Client: The target is a type II toxin-antitoxin system VapC family toxin from Alphaproteobacteria: MYFDGTTLITLLADPDRAAAALVGAHRRFTSPLAVIEVLAARPDAGVTEFLDAQGIELRDMPPAHRLVEFAQAEGGADVGRLLHGACAAYYEAEVFVLPPQV

The starting nanobody, numbered sequentially like the target, is: QVQLQESGGGLVAAGGSLRLSCAASGNSLRRYRVGWYRQAPGKERELVASINNDGDTNYADSVKGRFTISRDNAKNTVYLAMASLKPEDTAVYYCAAILLWYPVPDVYGAEYYQYWGQGTQVTVSS

Structure prediction before any mutation:
């Protein structure tokens, strides 16, 4: 499972929801982009401690040519969505989507 | 582009078992979450089970403990093992796939899956 910045912000705000939502997720990781998005919104967030507590690995961004190739193939309007999608695609991982109502 | 082909449907007595197969061609299933959906006459298509490339699964409450979804990436195939079958499990069963990196809206509904098989009939007699 790949976690984007919006998801990390939501899970950081609700630790009980985080624990419940991640049950059964085998591989968990995020990117520097997502971490920067968290810190841009909440500069004092304990994001490193949260990632460690939830077993979420921080992996490197894909190589530049892989980002460009993904954007060319996918197209679309939102740069953030393309960059997160490229991270998930590079590592062959599903983008995590929080279940409804929570 | 991926093409999906279901097999393994048929007529079975209540309490019996079946295994459905979803064979994919044209692309690797490593790129997709694969789901089994079913549709009974006059009802909406509903999620039965889904599985991603890492083996993370979801099950409908009505099938938990009776059905098992699994994948074999070497055969590019996803399976639905159905046990303790009931007459209410009677439906056309569809295999569906969505790219792993497409974040769908908050609901994993049938309308978000990009690729579909033709369906296979499962009939459970009482």

Consultant: All the structures and binding effects we discuss are computed predictions, not measurements.

Client: Is the N53D variant going to bind the target worse?

Consultant: Yes, it's predicted to be worse. The binder's Asn53, in CDR2, only grazes target Glu92, and with aspartate there the complex has no reliable pose. A negative charge beside that glutamate may be unwelcome.

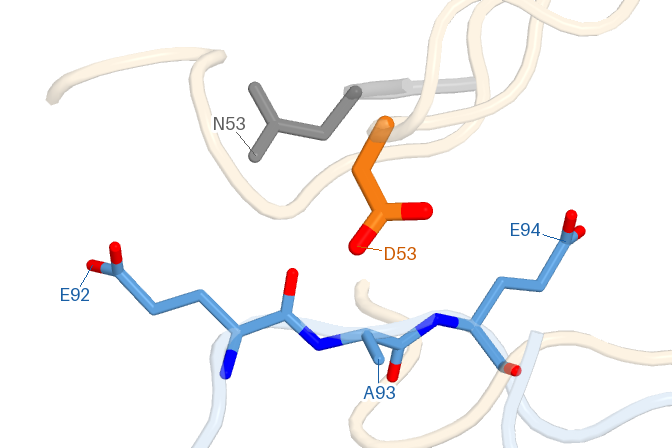
N53D overlaid on the earlier pose near Glu92, Ala93 and Glu94, with the old side chain gray, the new one orange and target residues blue. Here and below, any dashes link polar atoms that lie close in one sampled model; the text goes by what most predictions agree on, which may be fewer bonds.

Client: Suppose I say D54Y would impair recognition of the target. True?

Consultant: True, according to the prediction. The binder's Asp54, also in CDR2, rests against target Arg27 and forms a salt bridge with it. Tyrosine cannot supply that negative charge, which may be why the variant's placement becomes uncertain.

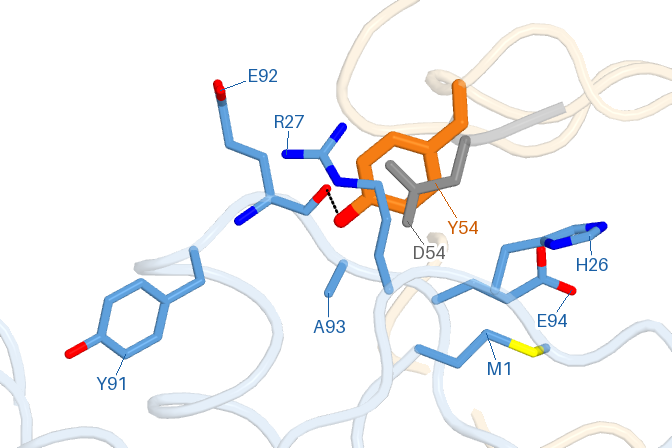
D54Y with target residues including His26, Arg27 and Glu92.

Client: Would N53I hurt how this binder sticks to the target?

Consultant: Yes, it's predicted to hurt. Asparagine's light touch on target Glu92 gives way to no dependable binding arrangement. Isoleucine is uncharged, so repulsion can't be the whole story here; losing the polar amide may matter.

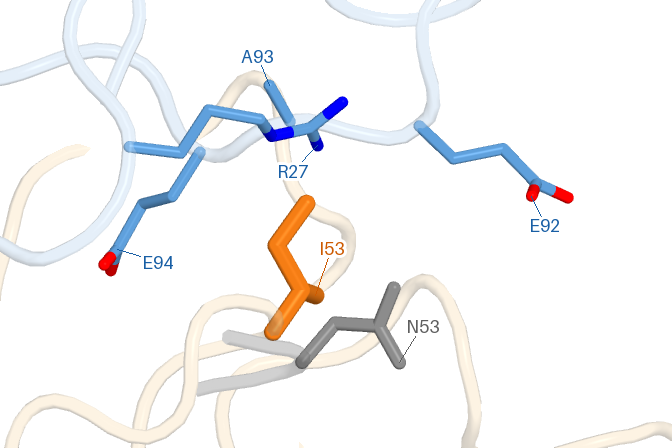
N53I overlaid on the earlier pose near target Arg27, Glu92, Ala93 and Glu94.

Client: What's the verdict on P103L?

Consultant: Unfavourable, with weaker predicted binding. The binder's Pro103, in CDR3, skims target Arg81, Val95 and Val97, and the leucine variant can't be placed with confidence. Proline restricts the backbone, so its value may lie in shaping the loop.

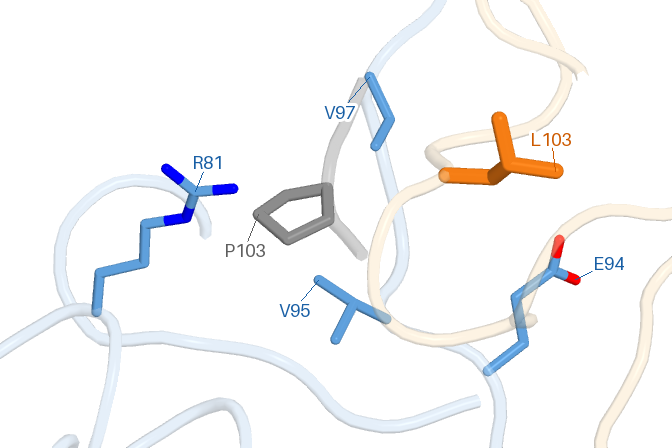
P103L overlaid on the earlier pose near target Arg81, Val95 and Val97.

Client: Does N53H cost us anything in binding?

Consultant: Yes, some binding is expected to be lost, and the pose is unresolved. Histidine can hydrogen-bond, as asparagine can, so polarity alone seems insufficient beside target Glu92. Size and geometry probably count too.

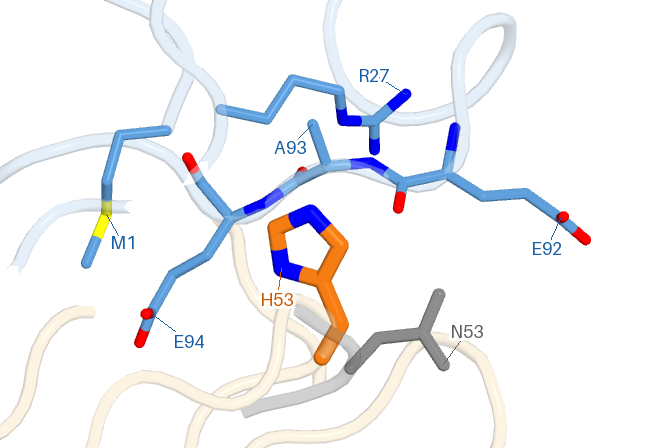
N53H overlaid on the earlier pose near target Glu92, Ala93 and Glu94.

Client: Will the D54P variant bind worse?

Consultant: Yes, the prediction is worse, with no clear docking position. Like tyrosine, proline removes the charge that pairs with target Arg27, a plausible common cause. It also constrains the CDR2 backbone.

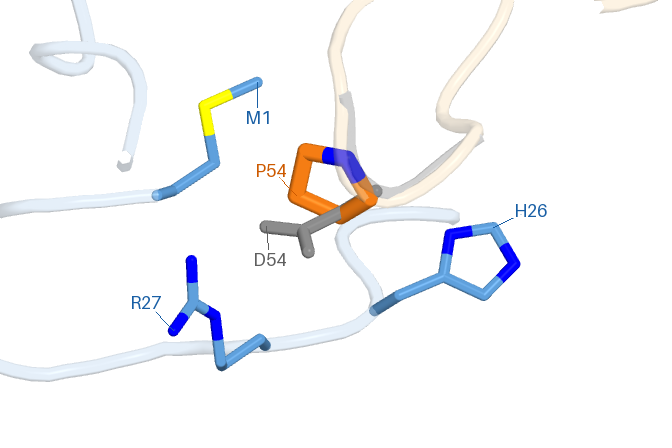
D54P overlaid on the earlier pose near target Met1, His26 and Arg27.

Client: P103G would impair recognition. Is that true?

Consultant: True, modelled recognition suffers and the pose is uncertain. Glycine gives up the ring that brushes target Arg81, Val95 and Val97. Since a larger and a smaller residue both fare worse, I suspect proline's rigidity is what helps.

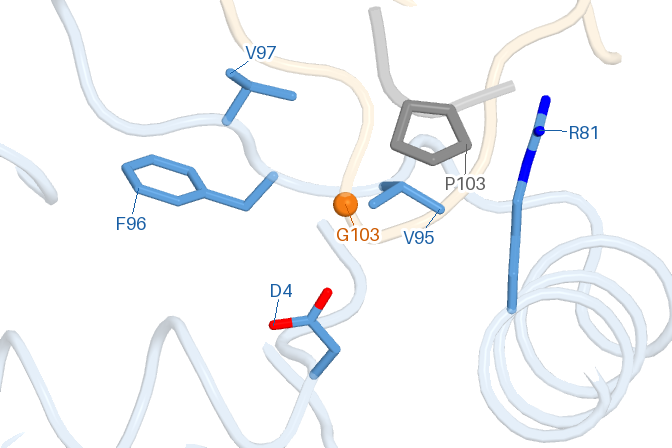
P103G overlaid on the earlier pose near target Arg81, Val95 and Val97.

Client: Would V107E hurt the binder's hold?

Consultant: Yes, it's expected to hurt, and no trustworthy pose emerges. The binder's Val107, in CDR3, has no lasting contact with the target, so the contacts don't explain this result.

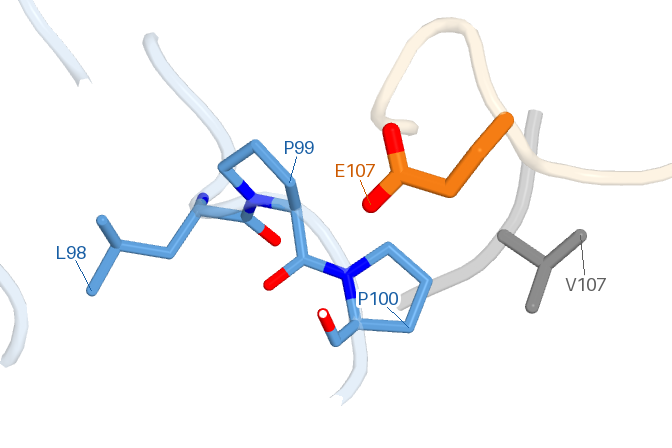
V107E overlaid on the earlier pose near target Leu98, Pro99 and Pro100.

Client: And the verdict on G55W?

Consultant: Unfavourable: computed binding weakens. The binder's Gly55 makes only glancing contact with target His26, and the tryptophan variant finds no settled position. Such a bulky ring might disturb CDR2 between Asp54 and Asp56, both of which engage the target.

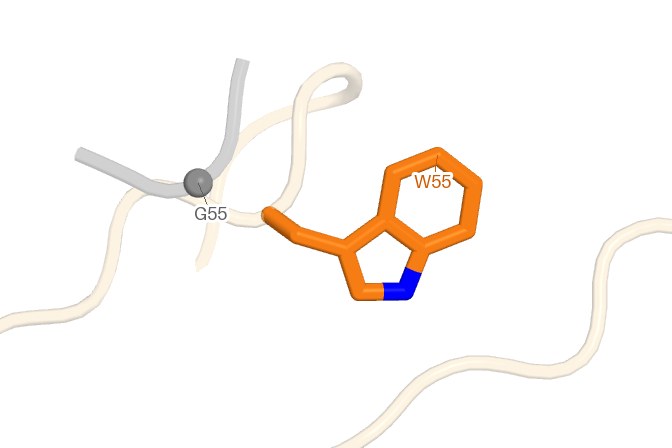
G55W on the binder, with no target residue close enough to be drawn.

Client: Is there a binding cost to N53F?

Consultant: Yes, a loss is predicted. Phenylalanine puts a large nonpolar ring where the small amide lies beside target Glu92, and the pose becomes unreliable. That fits the idea that this position needs asparagine's particular size and polarity.

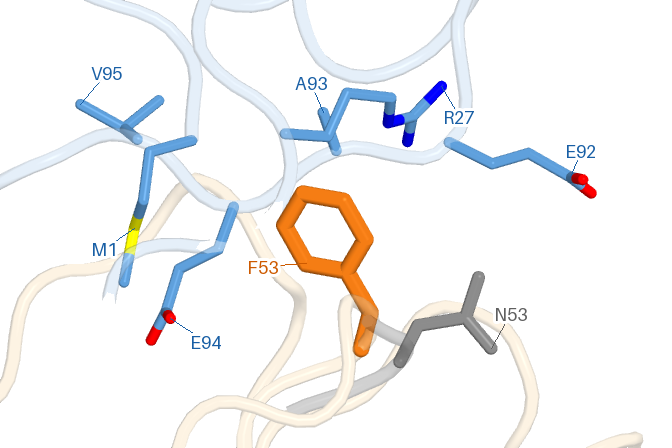
N53F overlaid on the earlier pose near target Glu92, Glu94 and Val95.

Client: Is a candidate combining G55L, D56N, L100F and P105G going to bind worse?

Consultant: Yes, worse in the prediction, with no convincing pose. In the baseline, binder Asp56 lies against target Met1 and His26, hydrogen-bonding to the histidine's side chain and backbone. Binder Leu100 nestles against target Ala93 and Glu94 and makes a backbone-to-backbone hydrogen bond with Val95. Binder Gly55 and Pro105 just graze target His26 and Val97, respectively. Altering the charge at 56 or the shape at 100 could matter, but no single replacement can be blamed.

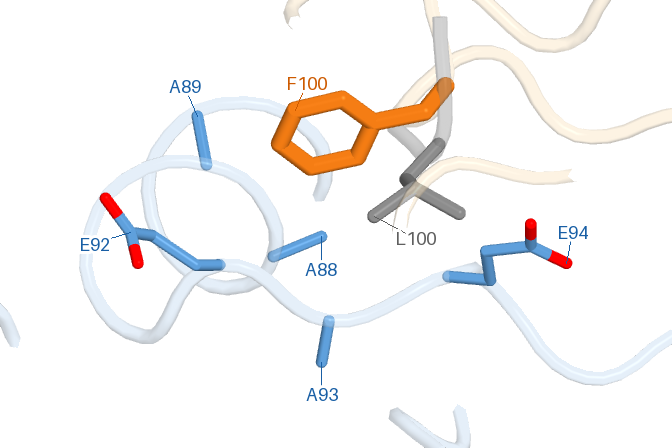
L100F with target Ala88, Ala89, Glu92, Ala93 and Glu94.

Client: My claim is that N53L would impair recognition. True?

Consultant: True, as modelled, and again the placement is uncertain. Leucine is near asparagine's size but cannot hydrogen-bond through its side chain. Acidic, aromatic and aliphatic replacements all fare worse, though the faint contact with target Glu92 doesn't fully explain why. The starting design remains the baseline.

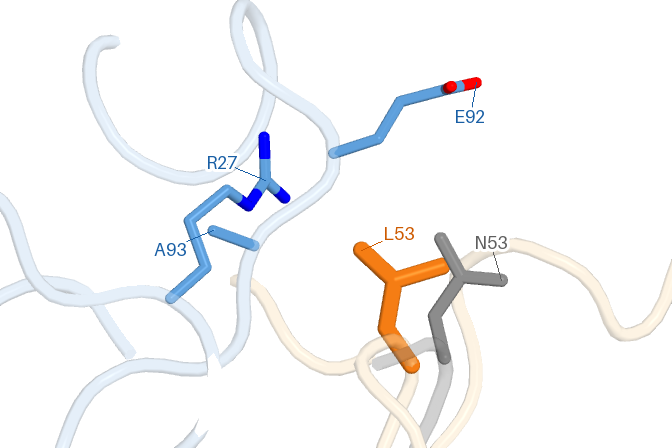
N53L overlaid on the earlier pose near target Arg27, Glu92 and Ala93.

Client: Would I98R hurt how the binder sticks?

Consultant: No, it's predicted to help a great deal. The binder's Ile98, in CDR3, has no steady contact, whereas arginine reaches target Glu94 and forms a salt bridge. That glutamate already pairs with binder Arg33 and hydrogen-bonds to binder Asn52, so a long, positive side chain probably reinforces an existing anchor.

Nearby packing adjusts as well. Binder Trp101 gains contact with target Ala88, Glu92 and Ala93 while leaving Gly85, and binder Leu100 loses target Ala93. This candidate becomes the baseline.

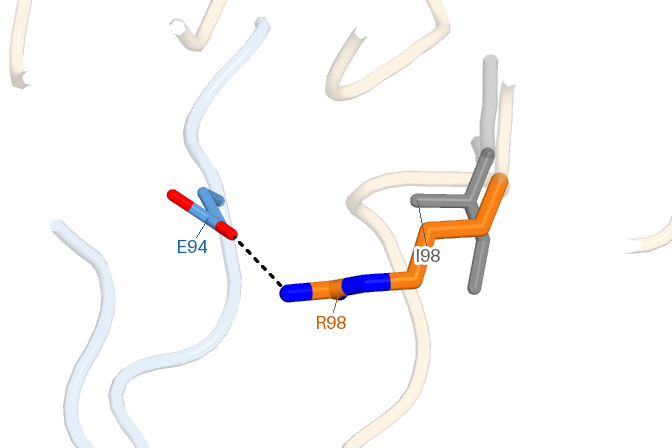
I98R with target Glu94.

Client: What's the verdict on L100M?

Consultant: Favourable: predicted binding improves. Methionine keeps leucine's contact with target Glu94 and the backbone hydrogen bond to Val95, and it restores contact with Ala93. Its flexible, unbranched side chain may fit this target loop more easily. Binder Asp56 stops resting against target His26, but the overall result is a gain, so L100M joins I98R in the baseline.

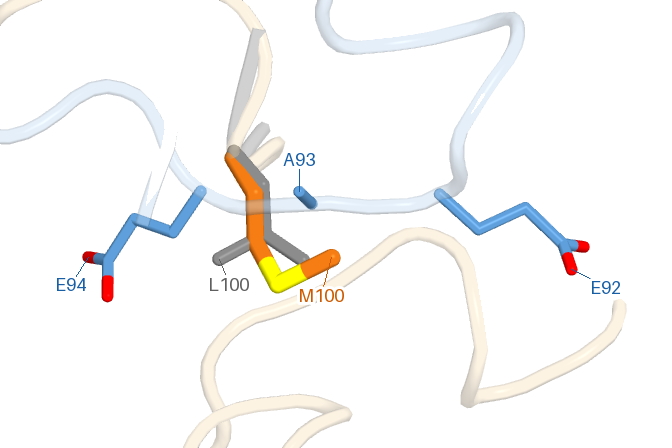
L100M with target Glu92, Ala93 and Glu94.

Client: Does P103I cost us any binding?

Consultant: Yes, a large loss is predicted. In this baseline, binder Pro103 sits against target Val95, and with isoleucine there is no credible pose. Hydrophobic character apparently can't stand in for the proline ring.

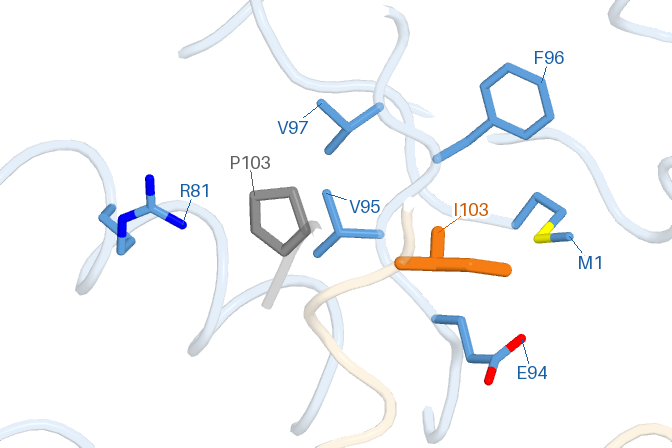
P103I with target residues including Arg81, Val95 and Val97.

Client: Is the P103N variant going to bind worse?

Consultant: Yes, far worse in the model, with its position unresolved. Asparagine is a polar substitute for the ring lying against target Val95. What it shares with leucine, glycine and isoleucine is a freer backbone, which again suggests that proline holds CDR3 in shape.

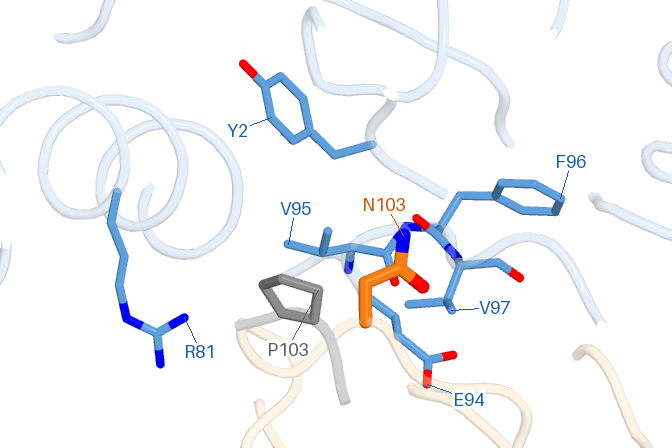
P103N overlaid on the earlier pose near target Arg81, Val95 and Val97.

Client: Together, D54R, M100Y, Y102R and P103V would impair recognition. True?

Consultant: True, and the predicted impairment is large. The binder shifts on the target. Its Arg54 puts a positive charge near target Arg27, where aspartate had a salt bridge. Binder Tyr102 had lain against target Phe70, Glu74 and Arg81 and hydrogen-bonded to Glu74, but Arg102 merely brushes Val95. Binder Arg30 also loses a salt bridge to target Glu92, and binder Asn52 lets go of Glu94.

There are new contacts. Binder Tyr100 retains methionine's interactions and adds target Ala89 and Glu92, including a hydrogen bond to the Ala89 backbone. Binder Val103 touches target Arg81 and His84 as well as Val95, while binder Trp101 and Tyr112 reach target Glu74 and Val97, respectively. These evidently don't compensate. The charge reversal and the missing proline are plausible causes, though neither is isolated. The baseline stays.

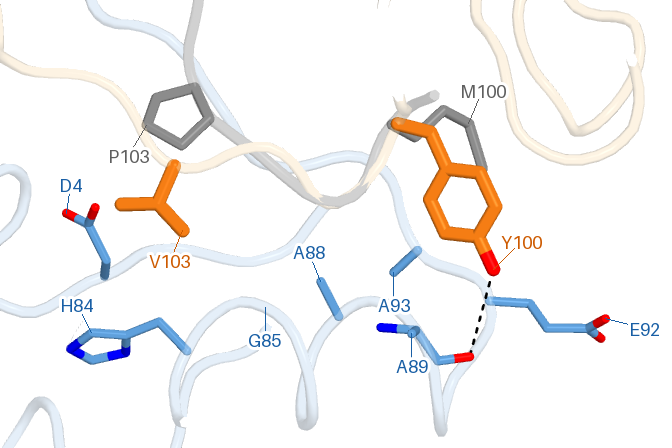
M100Y and P103V with target residues including His84, Ala89, Glu92 and Ala93.

Client: Would combining R31K, G55E, Y102R and Y108R hurt binding?

Consultant: No, it should help, according to the prediction. Binder Arg102 trades tyrosine's packing and hydrogen bond for a salt bridge with target Glu74, and binder Arg30 gains contact with target Glu92. The binder's Glu55 only grazes target His26, as glycine did, and its positions 31 and 108 have no steady contact before or after.

The new charge pair is a tempting explanation, but the credit belongs to the set. Y102R also appears in the previous candidate, where it forms no such bridge, so its effect seems to depend on its surroundings. All four replacements enter the baseline.

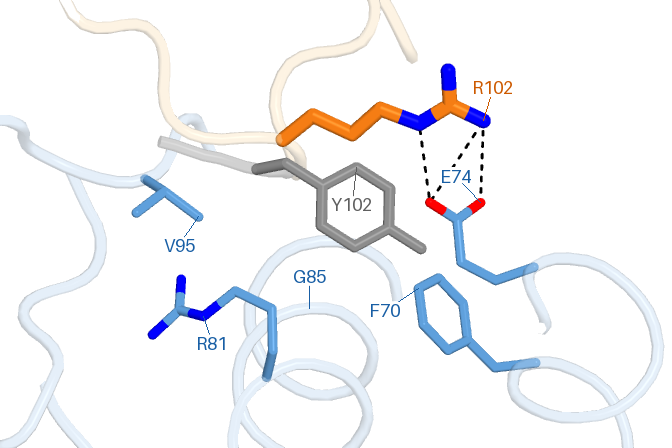
Y102R with target residues including Phe70, Glu74 and Arg81.

Client: What's the verdict on R33I, D54G, R98K and R102K together?

Consultant: Unfavourable, with much weaker predicted binding and no dependable pose. Each replacement alters a salt bridge: binder Arg33 and Arg98 pair with target Glu94, binder Asp54 with target Arg27, and binder Arg102 with target Glu74. Isoleucine and glycine remove the charge, while lysine keeps it with a shorter reach and different hydrogen-bonding geometry. We can't tell whether either lysine would be tolerated alone. The baseline is unchanged.

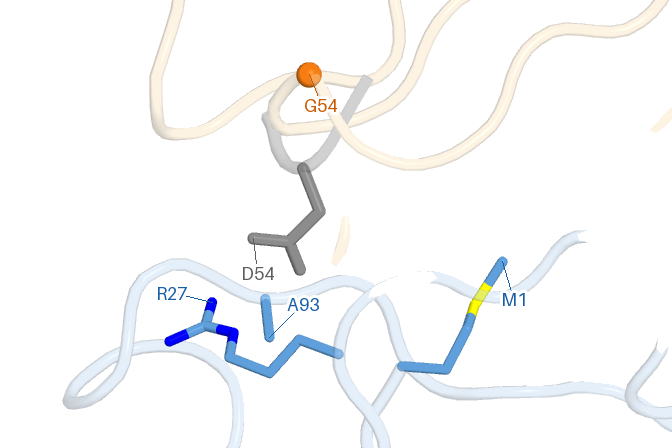
D54G overlaid on the earlier pose near target Met1, Arg27 and Ala93.

Client: Which design is best overall?

Consultant: The one carrying R31K, G55E, I98R, L100M, Y102R and Y108R. It is predicted to bind far better than the starting nanobody, with a confidently modelled interface: QVQLQESGGGLVAAGGSLRLSCAASGNSLRKYRVGWYRQAPGKERELVASINNDEDTNYADSVKGRFTISRDNAKNTVYLAMASLKPEDTAVYYCAARLMWRPVPDVRGAEYYQYWGQGTQVTVSS

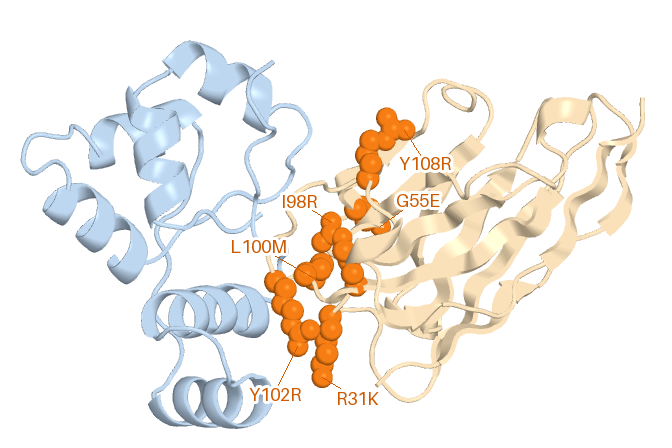
The whole final complex, with the target pale blue, the binder pale orange and side chains that differ from the start as orange spheres.

Client: So what does this target want from a binder?

Consultant: The predictions favour matched charges around a snugly packed CDR3. Target Glu94 is the hub, taking salt bridges from binder Arg33 and Arg98 and a hydrogen bond from Asn52. Target Arg27 suits an aspartate at binder position 54, while binder Asp56 hydrogen-bonds to target His26. Target Glu74, on a helix, pairs with binder Arg102, although that replacement is supported only in combination.

For packing, they favour flexible methionine at binder position 100, against target Ala93 and Glu94, with its backbone bonded to Val95. Binder Trp101 covers target Phe70, Gly85 and Ala89 and hydrogen-bonds to Glu74, though no candidate tests replacing it. Binder Pro103 lies against target Arg81 and Val95, and binder Asn53 hydrogen-bonds to the backbone of target Glu92 in the final model.

They argue against replacing the binder's Asn53 or Pro103, removing or reversing its charge at 54, or putting tryptophan at 55 or glutamate at 107. They also caution against treating a residue with little target contact as free to change.